# A minibinder on the strand edge of a Clostridium cell wall-binding protein

The surface this minibinder covers is an exposed β-strand edge, with a hydrophobic patch beside it and polar side chains around the rim. It belongs to a cell wall-binding protein from an unclassified Clostridium. All structures and binding effects here come from computation, not measurement.

Target sequence: MVILASAPAFSAEPVQLEGAENTWWEDDTTAAWTSVKKAKQYQVRLYENEVSVVKLTVNTNRADFKDYMQDGYQYYFEVRAVAKNSEQSYVEDGPWVSSKTVDMSDRGDTSGRWRNYADGNKYQMEDGSLASDGWKLISGSWYYFDGNGYSKTGWLEDGGSRYFLSEDGRMTKGWREIGGYWYYFQKDGAMSVGWVQPEPGKWYYMQEDGTMASDVTVDGCQLDVSGLWMPS

Starting binder, 75 residues: MLTKADIGILIRYFARKKYARSGGSLDDDREPVDVIVDDDGNLTLPFKTEEDKEEFARIVEEYKAKDPEERKQFR

In silico complex, binder last:
């Protein structure tokens, strides 16, 4: 008998599923994408102002995010194909593919007006009602309103994190010096604690109170006087 | 009984709290709230830790105890 027939070759390196060729919003809240060959399922994650808030596992090439979206926020999604269980030893899940990052939301409310009072500022929306009870995007900037409608300034604790609102109420992002100490605020405004990497290859350590550590060793890493640690 | 819209509000709220506590890592270790949607549209939330599960449960109970106006604080 001939022994020249070879068994089908099994690659030692798995083959990765393709990325979705196209992504789009089918309506205001429904994510859609091009089906991927050999996909069993898809994982689709929704970003709200750069924060991933929910990841759905679905069997179809669309996902409705209606129940997770709110007016006044920026949204995009990322999707990847998930390999069939029977093939996972030689087929890897696909890469994440982002939807367009166009501002599918707006600059928030742009049709209201600010009302200045002795005790602070309020924002009156076009329908006459006042912004209150939480975060609101207004003319491209985030503000926080108390239950009486006053916009907060200074330090704010919310949801287990700290934020810093400027004197005009705008939420701070990135590096900020406050009271002689440096803080780093994430893209969603939350004060960072622990290791952060604001730029590739540059690491800083934010202490429990949010202040940048400097000229000390943390986790075996010597920070210089400017707070910087660079892996060699 | 909470609607799917109510659950969506609470998932979003919880995700923001977790992100705030994470310190803003540049990697994907800060996972969103996972939700498995079955063919009937039912939701399963497979929390990775008991701590997260208990915290979410407390948030749900707090939300249920509030009237519609008070619930705005979660939005």
């Amino acid at each position: 008998m001939v022994i020249l027939a070879s068994a089908p070759a099994f690659s030692a390196e798995p083959v990765q599923l393709e990325g979705a060729e196209n992504t789009w919003w089918e309506d205001d809240t429904t994510a859609a994408w091009t089906s991927v060959k050999k996909a069993k399922q898809y994982q689709v994650r929704l970003y709200e102002n750069e924060v991933s808030v929910v990841k759905l596992t679905v069997n179809t090439n669309r996902a409705d995010f209606k129940d997770y979206m709110q007016d006044g926020y920026q949204y995009y999604f990322e999707v990847r194909a998930v390999a069939k269980n029977s093939e996972q030893s030689y087929v890897e899940d696909g890469p994440w593919v982002s939807s367009k990052t166009v501002d599918m939301s707006d600059r928030g409310d742009t049709s209201g007006r600010w009302r200045n009072y002795a005790d602070g500022n309020k924002y009156q929306m076009e329908d006459g009602s006042l912004a209150s009870d939480g975060w609101k995007l207004i003319s491209g900037s985030w503000y926080y309103f108390d239950g009486n409608g006053y916009s907060k300034t200074g330090w704010l604790e919310d949801g287990g994190s700290r934020y810093f609102l400027s004197e005009d109420g705008r939420m701070t992002k990135g590096w900020r010096e406050i009271g002689g100490y440096w803080y780093y605020f994430q893209k969603d405004g939350a004060m960072s604690v622990g290791w952060v990497q604001p730029e590739p290859g540059k690491w800083y350590y934010m202490q429990e109170d949010g202040t940048m550590a400097s000229d000390v060793t943390v986790d075996g890493c010597q920070l210089d006087v400017s707070g910087l640690w660079m892996p060699s | 009984m909470l609607t799917k819209a109510d659950i969506g509000i609470l998932i979003r709220y919880f995700a923001r709290k977790k992100y705030a506590r994470s310190g803003g890592s540049l990697d994907d270790d800060r996972e969103p709230v996972d939700v498995i949607v079955d063919d009937d549209g039912n939701l399963t939330l497979p929390f990775k830790t008991e701590e997260d599960k208990e915290e979410f449960a407390r948030i749900v109970e707090e939300y249920k105890a509030k009237d519609p106006e008070e619930r705005k604080q979660f939005r």

The binder's first strand pairs with the target's edge: V33, V35 and V37 make backbone hydrogen bonds to target V53, K55 and T57. Its first helix lays I11, A15 and Y19 on the hydrophobic patch, while R12 forms a salt bridge with target E48. Each mutant is built on and compared with the template, the best design so far. Edited positions always belong to the binder.

## The pairing strand and its neighbors

The first mutant carries L to Q at position 26, D to T at position 34 and D to N at position 39, and is predicted to preserve affinity. On the strand, T34 rests against target K55 where D34 made a salt bridge. Binder D29 takes over that bridge, which may compensate. N39 keeps the hydrogen bond to target N59, and Q26 only grazes the surface. Binder P32 lifts off target S52, V53 and V54 at no evident net cost.

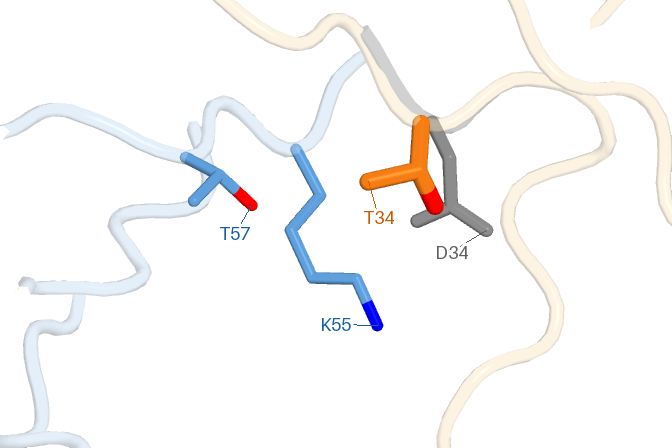
D to T at position 34, with the old side chain gray, the new one orange, and target K55 and T57 blue. Only one of the repeated predictions is pictured each time, with dashes for its possible hydrogen bonds; a bond that most other predictions lack is treated as absent in the text.

For binding, R to Y at position 21, L to A at position 26 and V to I at position 35 are together predicted to be detrimental. Only position 35 has steady target contacts. Isoleucine keeps valine's packing on target V54 and L56 and reaches target Y68, but binder I11 loses target V54. The extra carbon may crowd a shared patch, although the other edits could contribute.

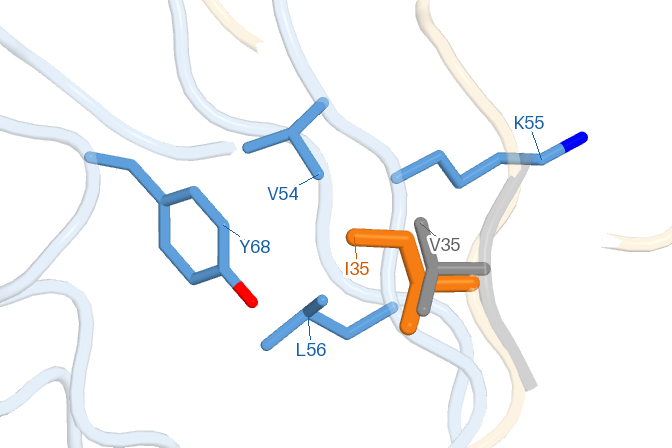
V to I at position 35, with target V54, K55, L56 and Y68.

With E to D at position 31 and D to S at position 34, modelled association is on par with the template. Serine gives up the salt bridge to target K55, while the loop's D31 forms bridges to target R45 and K55. Binder P32 again loses much of its packing. It seems that the acid serving target K55 can come from either strand or loop.

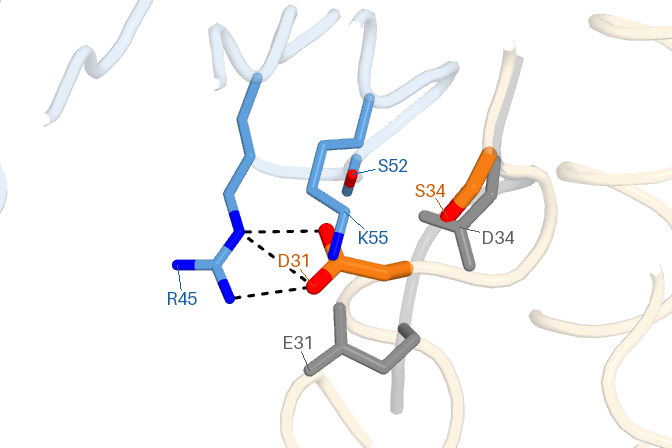
E to D at position 31 and D to S at position 34, with target R45, S52 and K55.

## The first helix and the loop after it

Combining I to Y at position 11, R to I at position 12 and E to N at position 31 is predicted to reduce affinity sharply. The mutant cannot be placed reliably, so only the old contacts guide us. I11 sits on target V54 and Y68, where tyrosine may be too large, and isoleucine cannot replace R12's charge pairing with target E48. E31 makes little contact to begin with.

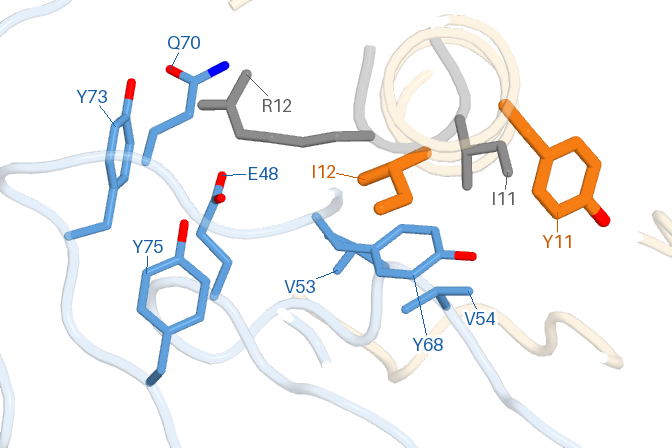
R to I at position 12 and I to Y at position 11, overlaid on the template's pose, with target E48, V54, Y68, Q70 and Y73.

As far as binding goes, A to E at position 20, L to Q at position 26 and D to E at position 28 are computed to be beneficial. This mutant becomes the template. None of these helix and loop residues holds a steady target contact before or after, so contacts do not explain the gain.

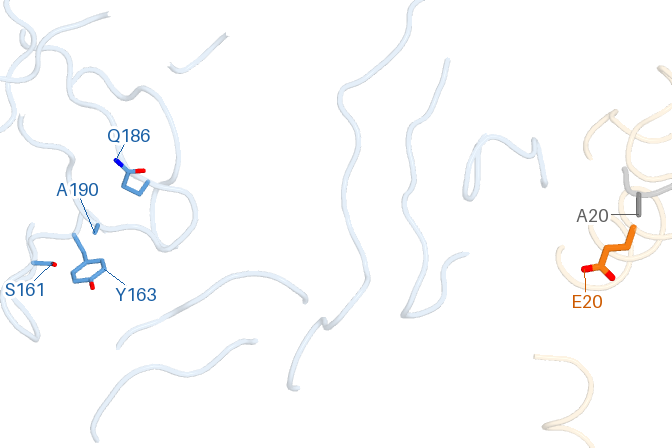
A to E at position 20, with target S161, Y163, Q186 and A190.

For the binder carrying R to K at position 16, P to S at position 32 and V to N at position 37, predicted association is disfavored relative to the template. K16 keeps the salt bridge that R16 now makes with target E48. S32 hydrogen-bonds to target S52 but leaves target V53. N37 loses valine's packing on target L56 and V58 and its backbone bond to target T57. A frayed strand end is plausible, since asparagine suits β-strands less well than valine, though binder I11 and R12 also shift their contacts.

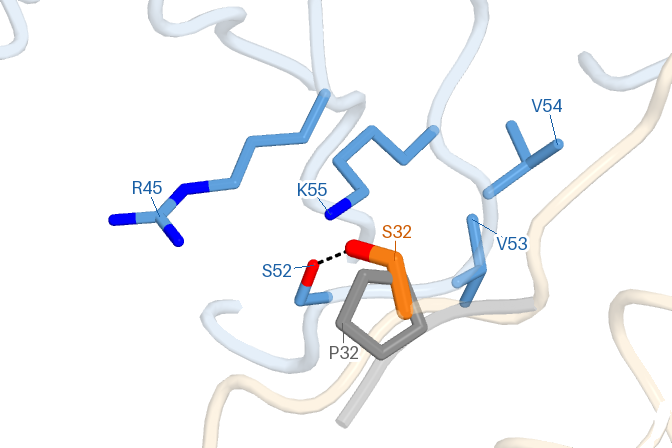
P to S at position 32, with target S52, V53, V54 and K55.

## Where helix and strand flank the patch

R to H at position 12, with V to I at positions 33 and 35, is predicted to reduce affinity. Histidine hydrogen-bonds to target E48 and Q70, but this shorter, mostly neutral side chain loses the salt bridge and the contact with target Y73. Both isoleucines keep the backbone pairing, while binder I11 again loses target V54. Lost charge and crowding may both contribute.

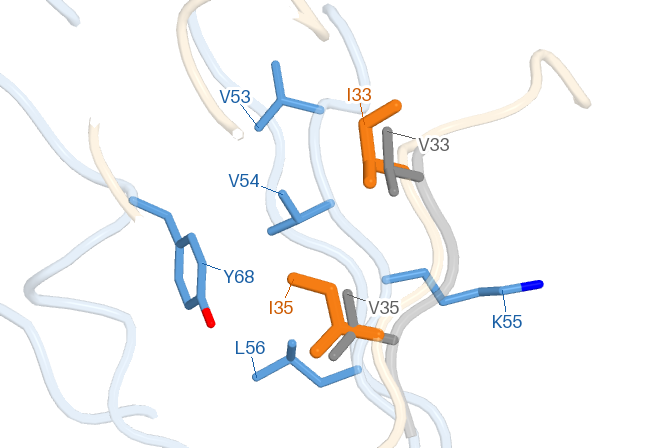
V to I at positions 35 and 33, with target V53, V54, L56 and Y68.

For target binding, K to H at position 4 with R to W at position 12 is expected to be strongly detrimental. Position 4 only brushes target D67 either way. Tryptophan hydrogen-bonds to target E48 and leans on target Q70, but offers no charge. Binder R16 and V35 also lose some packing, suggesting that the bulky ring unsettles the fit.

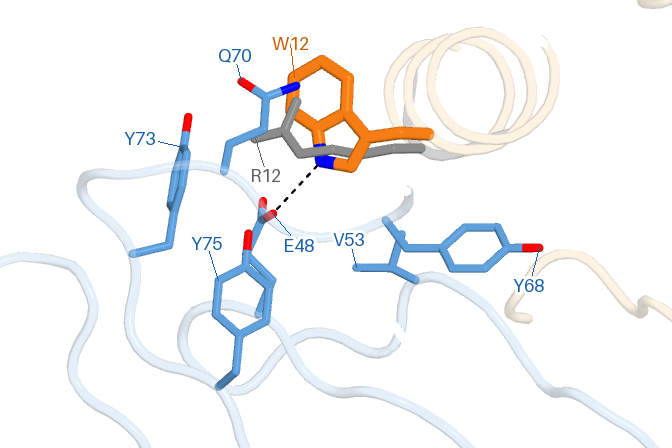
R to W at position 12, with target E48, Y68, Q70 and Y73.

With R to H at position 12 and V to Y at position 35, computed association is heavily disfavored. No trustworthy bound arrangement emerges. Histidine presumably forfeits the salt bridge to target E48, and tyrosine may not fit where valine meets target V54 and L56. That would explain a steeper drop than in the earlier histidine mutant.

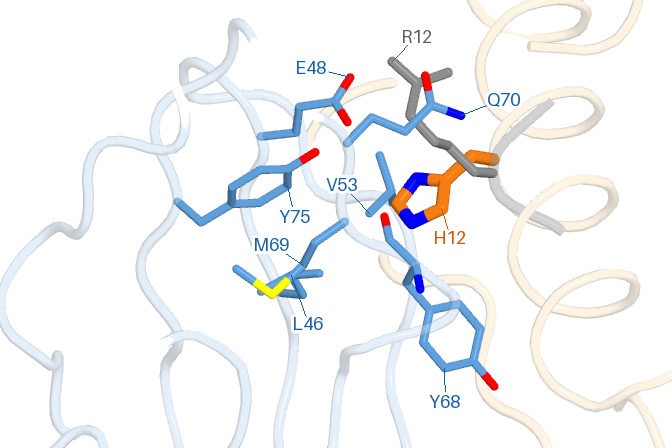
R to H at position 12, overlaid on the template's pose, with target E48, V53, Y68 and Q70.

R to Y at position 16 with P to L at position 32 is predicted to preserve affinity. Tyrosine trades the salt bridge with target E48 for a hydrogen bond and spreads onto target V51 and V53. Leucine retains proline's contacts except target K55. The added hydrophobic contact may offset losses elsewhere, including binder V33's backbone bond to target V53.

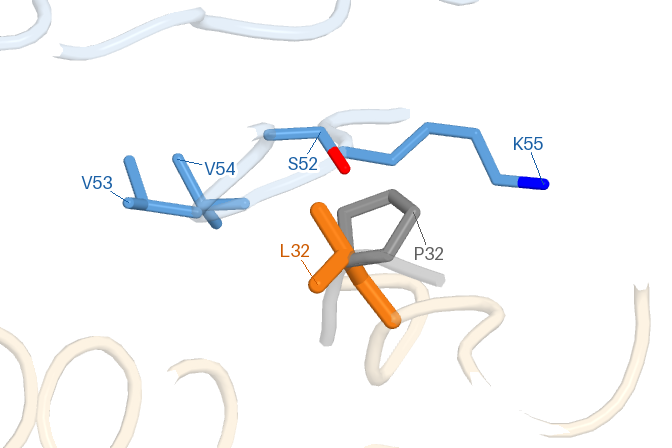
P to L at position 32, with target S52, V53, V54 and K55.

## The second helix and the interface margins

As far as binding goes, E to A at position 51 with E to A at position 54 is predicted to be beneficial, and both edits join the template. These second-helix residues have no steady target contact in either form. Alanine favors helices, and the edits remove negative charge, but the contacts offer no explanation.

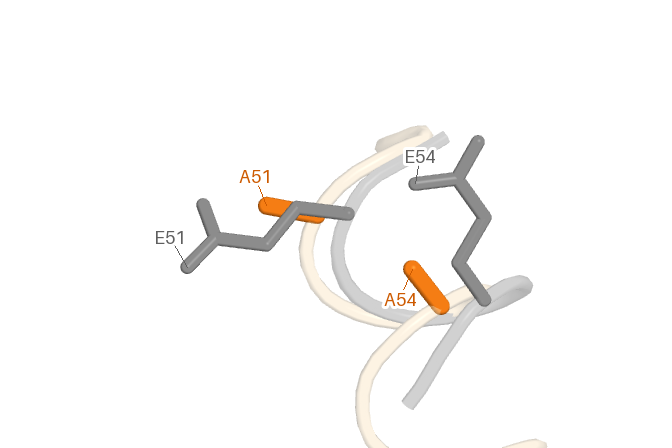
E to A at binder positions 51 and 54, with no target residue near enough to draw.

For the mutant with I to M at position 9, Y to F at position 19 and V to I at position 33, modelled association matches the template. Position 9 still only skims target D67 and Q70. F19 covers target V51 as tyrosine does, so the hydroxyl appears dispensable. Position 33 works through its backbone, which isoleucine leaves paired.

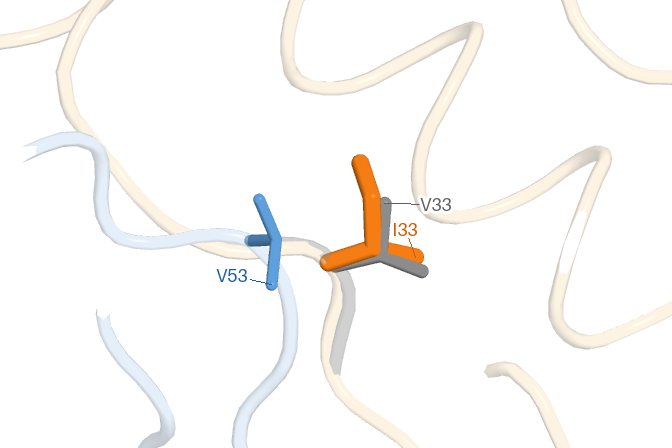
V to I at position 33, with target V53.

## The hydrophobic patch and its polar rim

I to V at position 11 with P to Y at position 32 is predicted to lower affinity. The smaller valine still reaches target V54 and Y68. Tyrosine touches target S52 and K55 but leaves target V53 and V54, and binder V33 loses its backbone bond to target V53. The ring may fit this loop poorly, although similar contact losses are tolerated in earlier mutants.

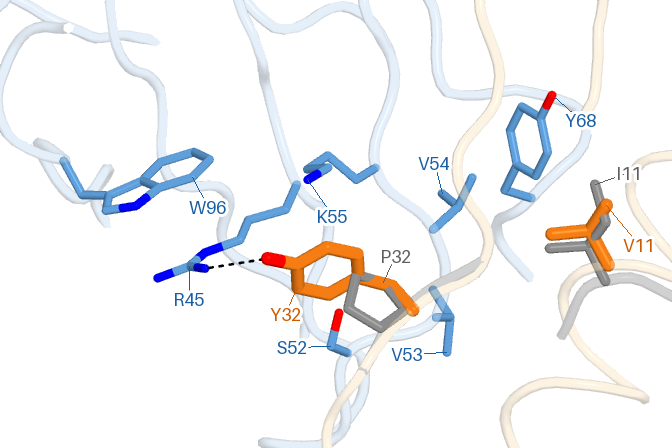
P to Y at position 32 and I to V at position 11, with target S52, V53, V54, K55 and Y68.

For binding, I to V at position 11 with E to M at position 31 is computed to be detrimental. V11 keeps its partners. Whereas E31 merely grazes target S52, methionine settles on target S52, V53 and V54, which binder P32 vacates. The new packing thus replaces existing packing while the loop loses an acid, possibly a poor trade near target K55.

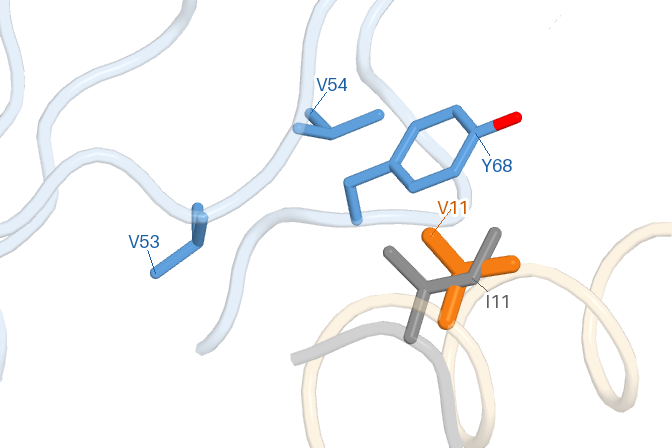
I to V at position 11, with target V53, V54 and Y68.

With R to D at position 12 and V to Q at position 37, predicted association is strongly disfavored. The complex is too uncertain to show new contacts. In the current template, R12 engages target E48 and Q70, so aspartate would likely set one acid against another. Glutamine may also loosen the strand where V37 pairs with target T57 and rests on target V58.

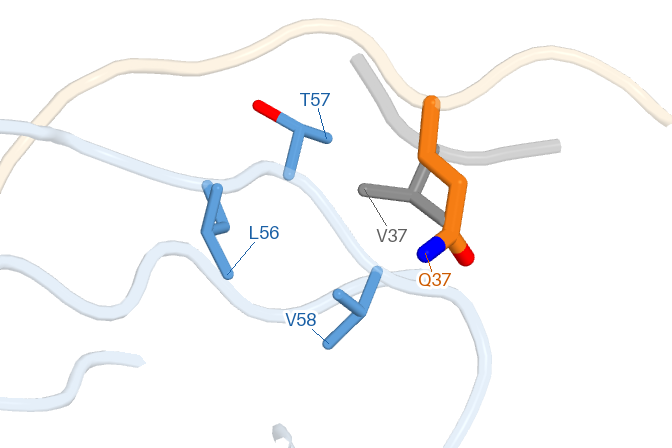
V to Q at position 37, overlaid on the template's pose, with target L56, T57 and V58.

I to M at position 9 with R to H at position 12 is expected to reduce affinity. M9 gains a backbone hydrogen bond to target D67, but H12 offers target E48 a hydrogen bond in place of a salt bridge, and binder I11 slips off target V54. Since M9 is tolerated in an earlier mutant, losing arginine is the likelier cause.

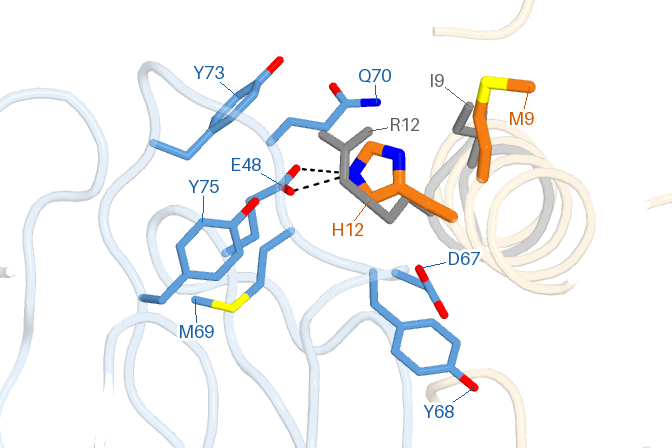
R to H at position 12 and I to M at position 9, with target E48, D67, Y68 and Q70.

As far as binding goes, I to T at position 9 with I to V at position 11 is predicted to be neutral. Threonine stays at the fringe of target D67 and Q70, and valine holds target V54 and Y68. Unless T9 compensates, V11 costs little, which points toward the loop edits in the earlier V11 mutants.

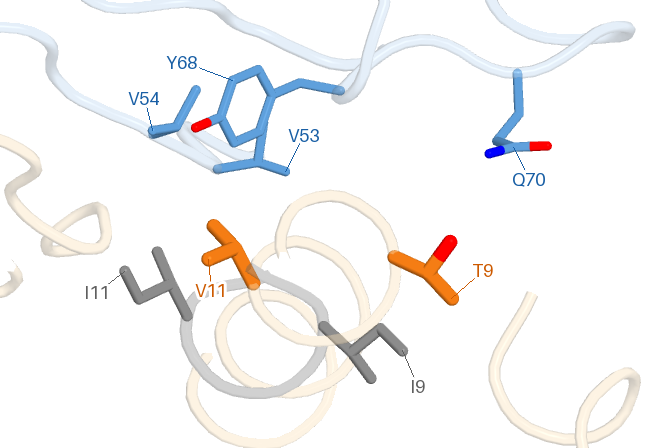
I to V at position 11 and I to T at position 9, with target V53, V54, Y68 and Q70.

For the binder carrying I to V at position 11, E to M at position 31 and D to T at position 34, computed association is less favorable than the template's. V11 keeps its contacts. T34 lies against target K55 and L56, and binder E28 takes over the salt bridge to target K55. M31 occupies target V54 as binder P32 withdraws. Because V11 and T34 each occur in neutral mutants, methionine is the main suspect, though it is never tested alone.

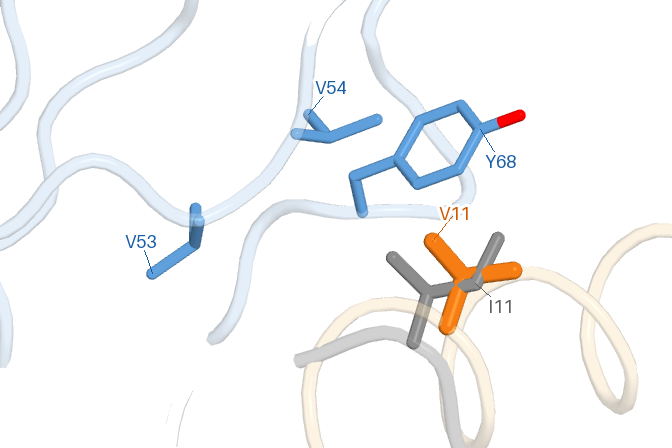
I to V at position 11, beside target V53, V54 and Y68.

## The whole interface

The best design carries A to E at position 20, L to Q at position 26, D to E at position 28, and E to A at positions 51 and 54. It is predicted to bind better than the starting design, through a confidently modelled interface in which none of the edited residues makes a steady contact.

Final binder: MLTKADIGILIRYFARKKYERSGGSQDEDREPVDVIVDDDGNLTLPFKTEADKAEFARIVEEYKAKDPEERKQFR

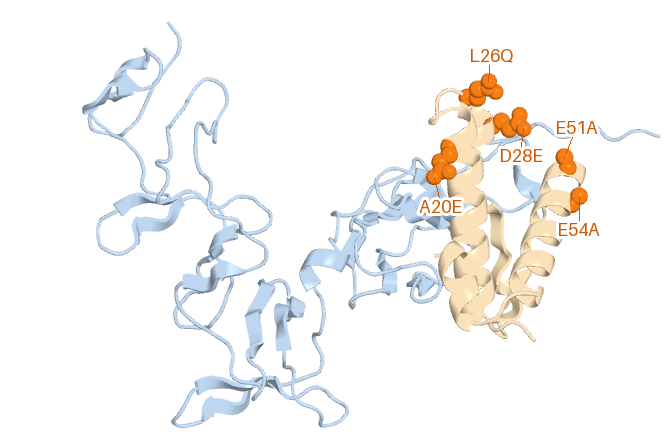
The final complex, with the target pale blue, the binder pale orange and side chains that differ from the start as orange spheres.

The predictions favor a binder that pairs with the target's edge through β-branched residues: valine or isoleucine at position 33, and valine at positions 35 and 37. On the helix, they favor a compact aliphatic side chain at position 11 for target V54 and Y68, with A15 retained over target V53 and either tyrosine or phenylalanine at position 19 over target V51.

The most consistent preference is arginine at position 12, facing target E48. Every mutant that replaces it fares worse in the predictions, although each carries other edits too. Position 16 appears to accept arginine or tyrosine, and position 32 proline or leucine. Target K55 is suited by a nearby acid, at position 34 or in the preceding loop.

With the same caution about combined edits, the predictions argue against tyrosine at position 11, methionine at 31, serine or tyrosine at 32, larger side chains at 35 and polar amides at 37. They favor keeping the contact core intact and seeking gains at positions outside it.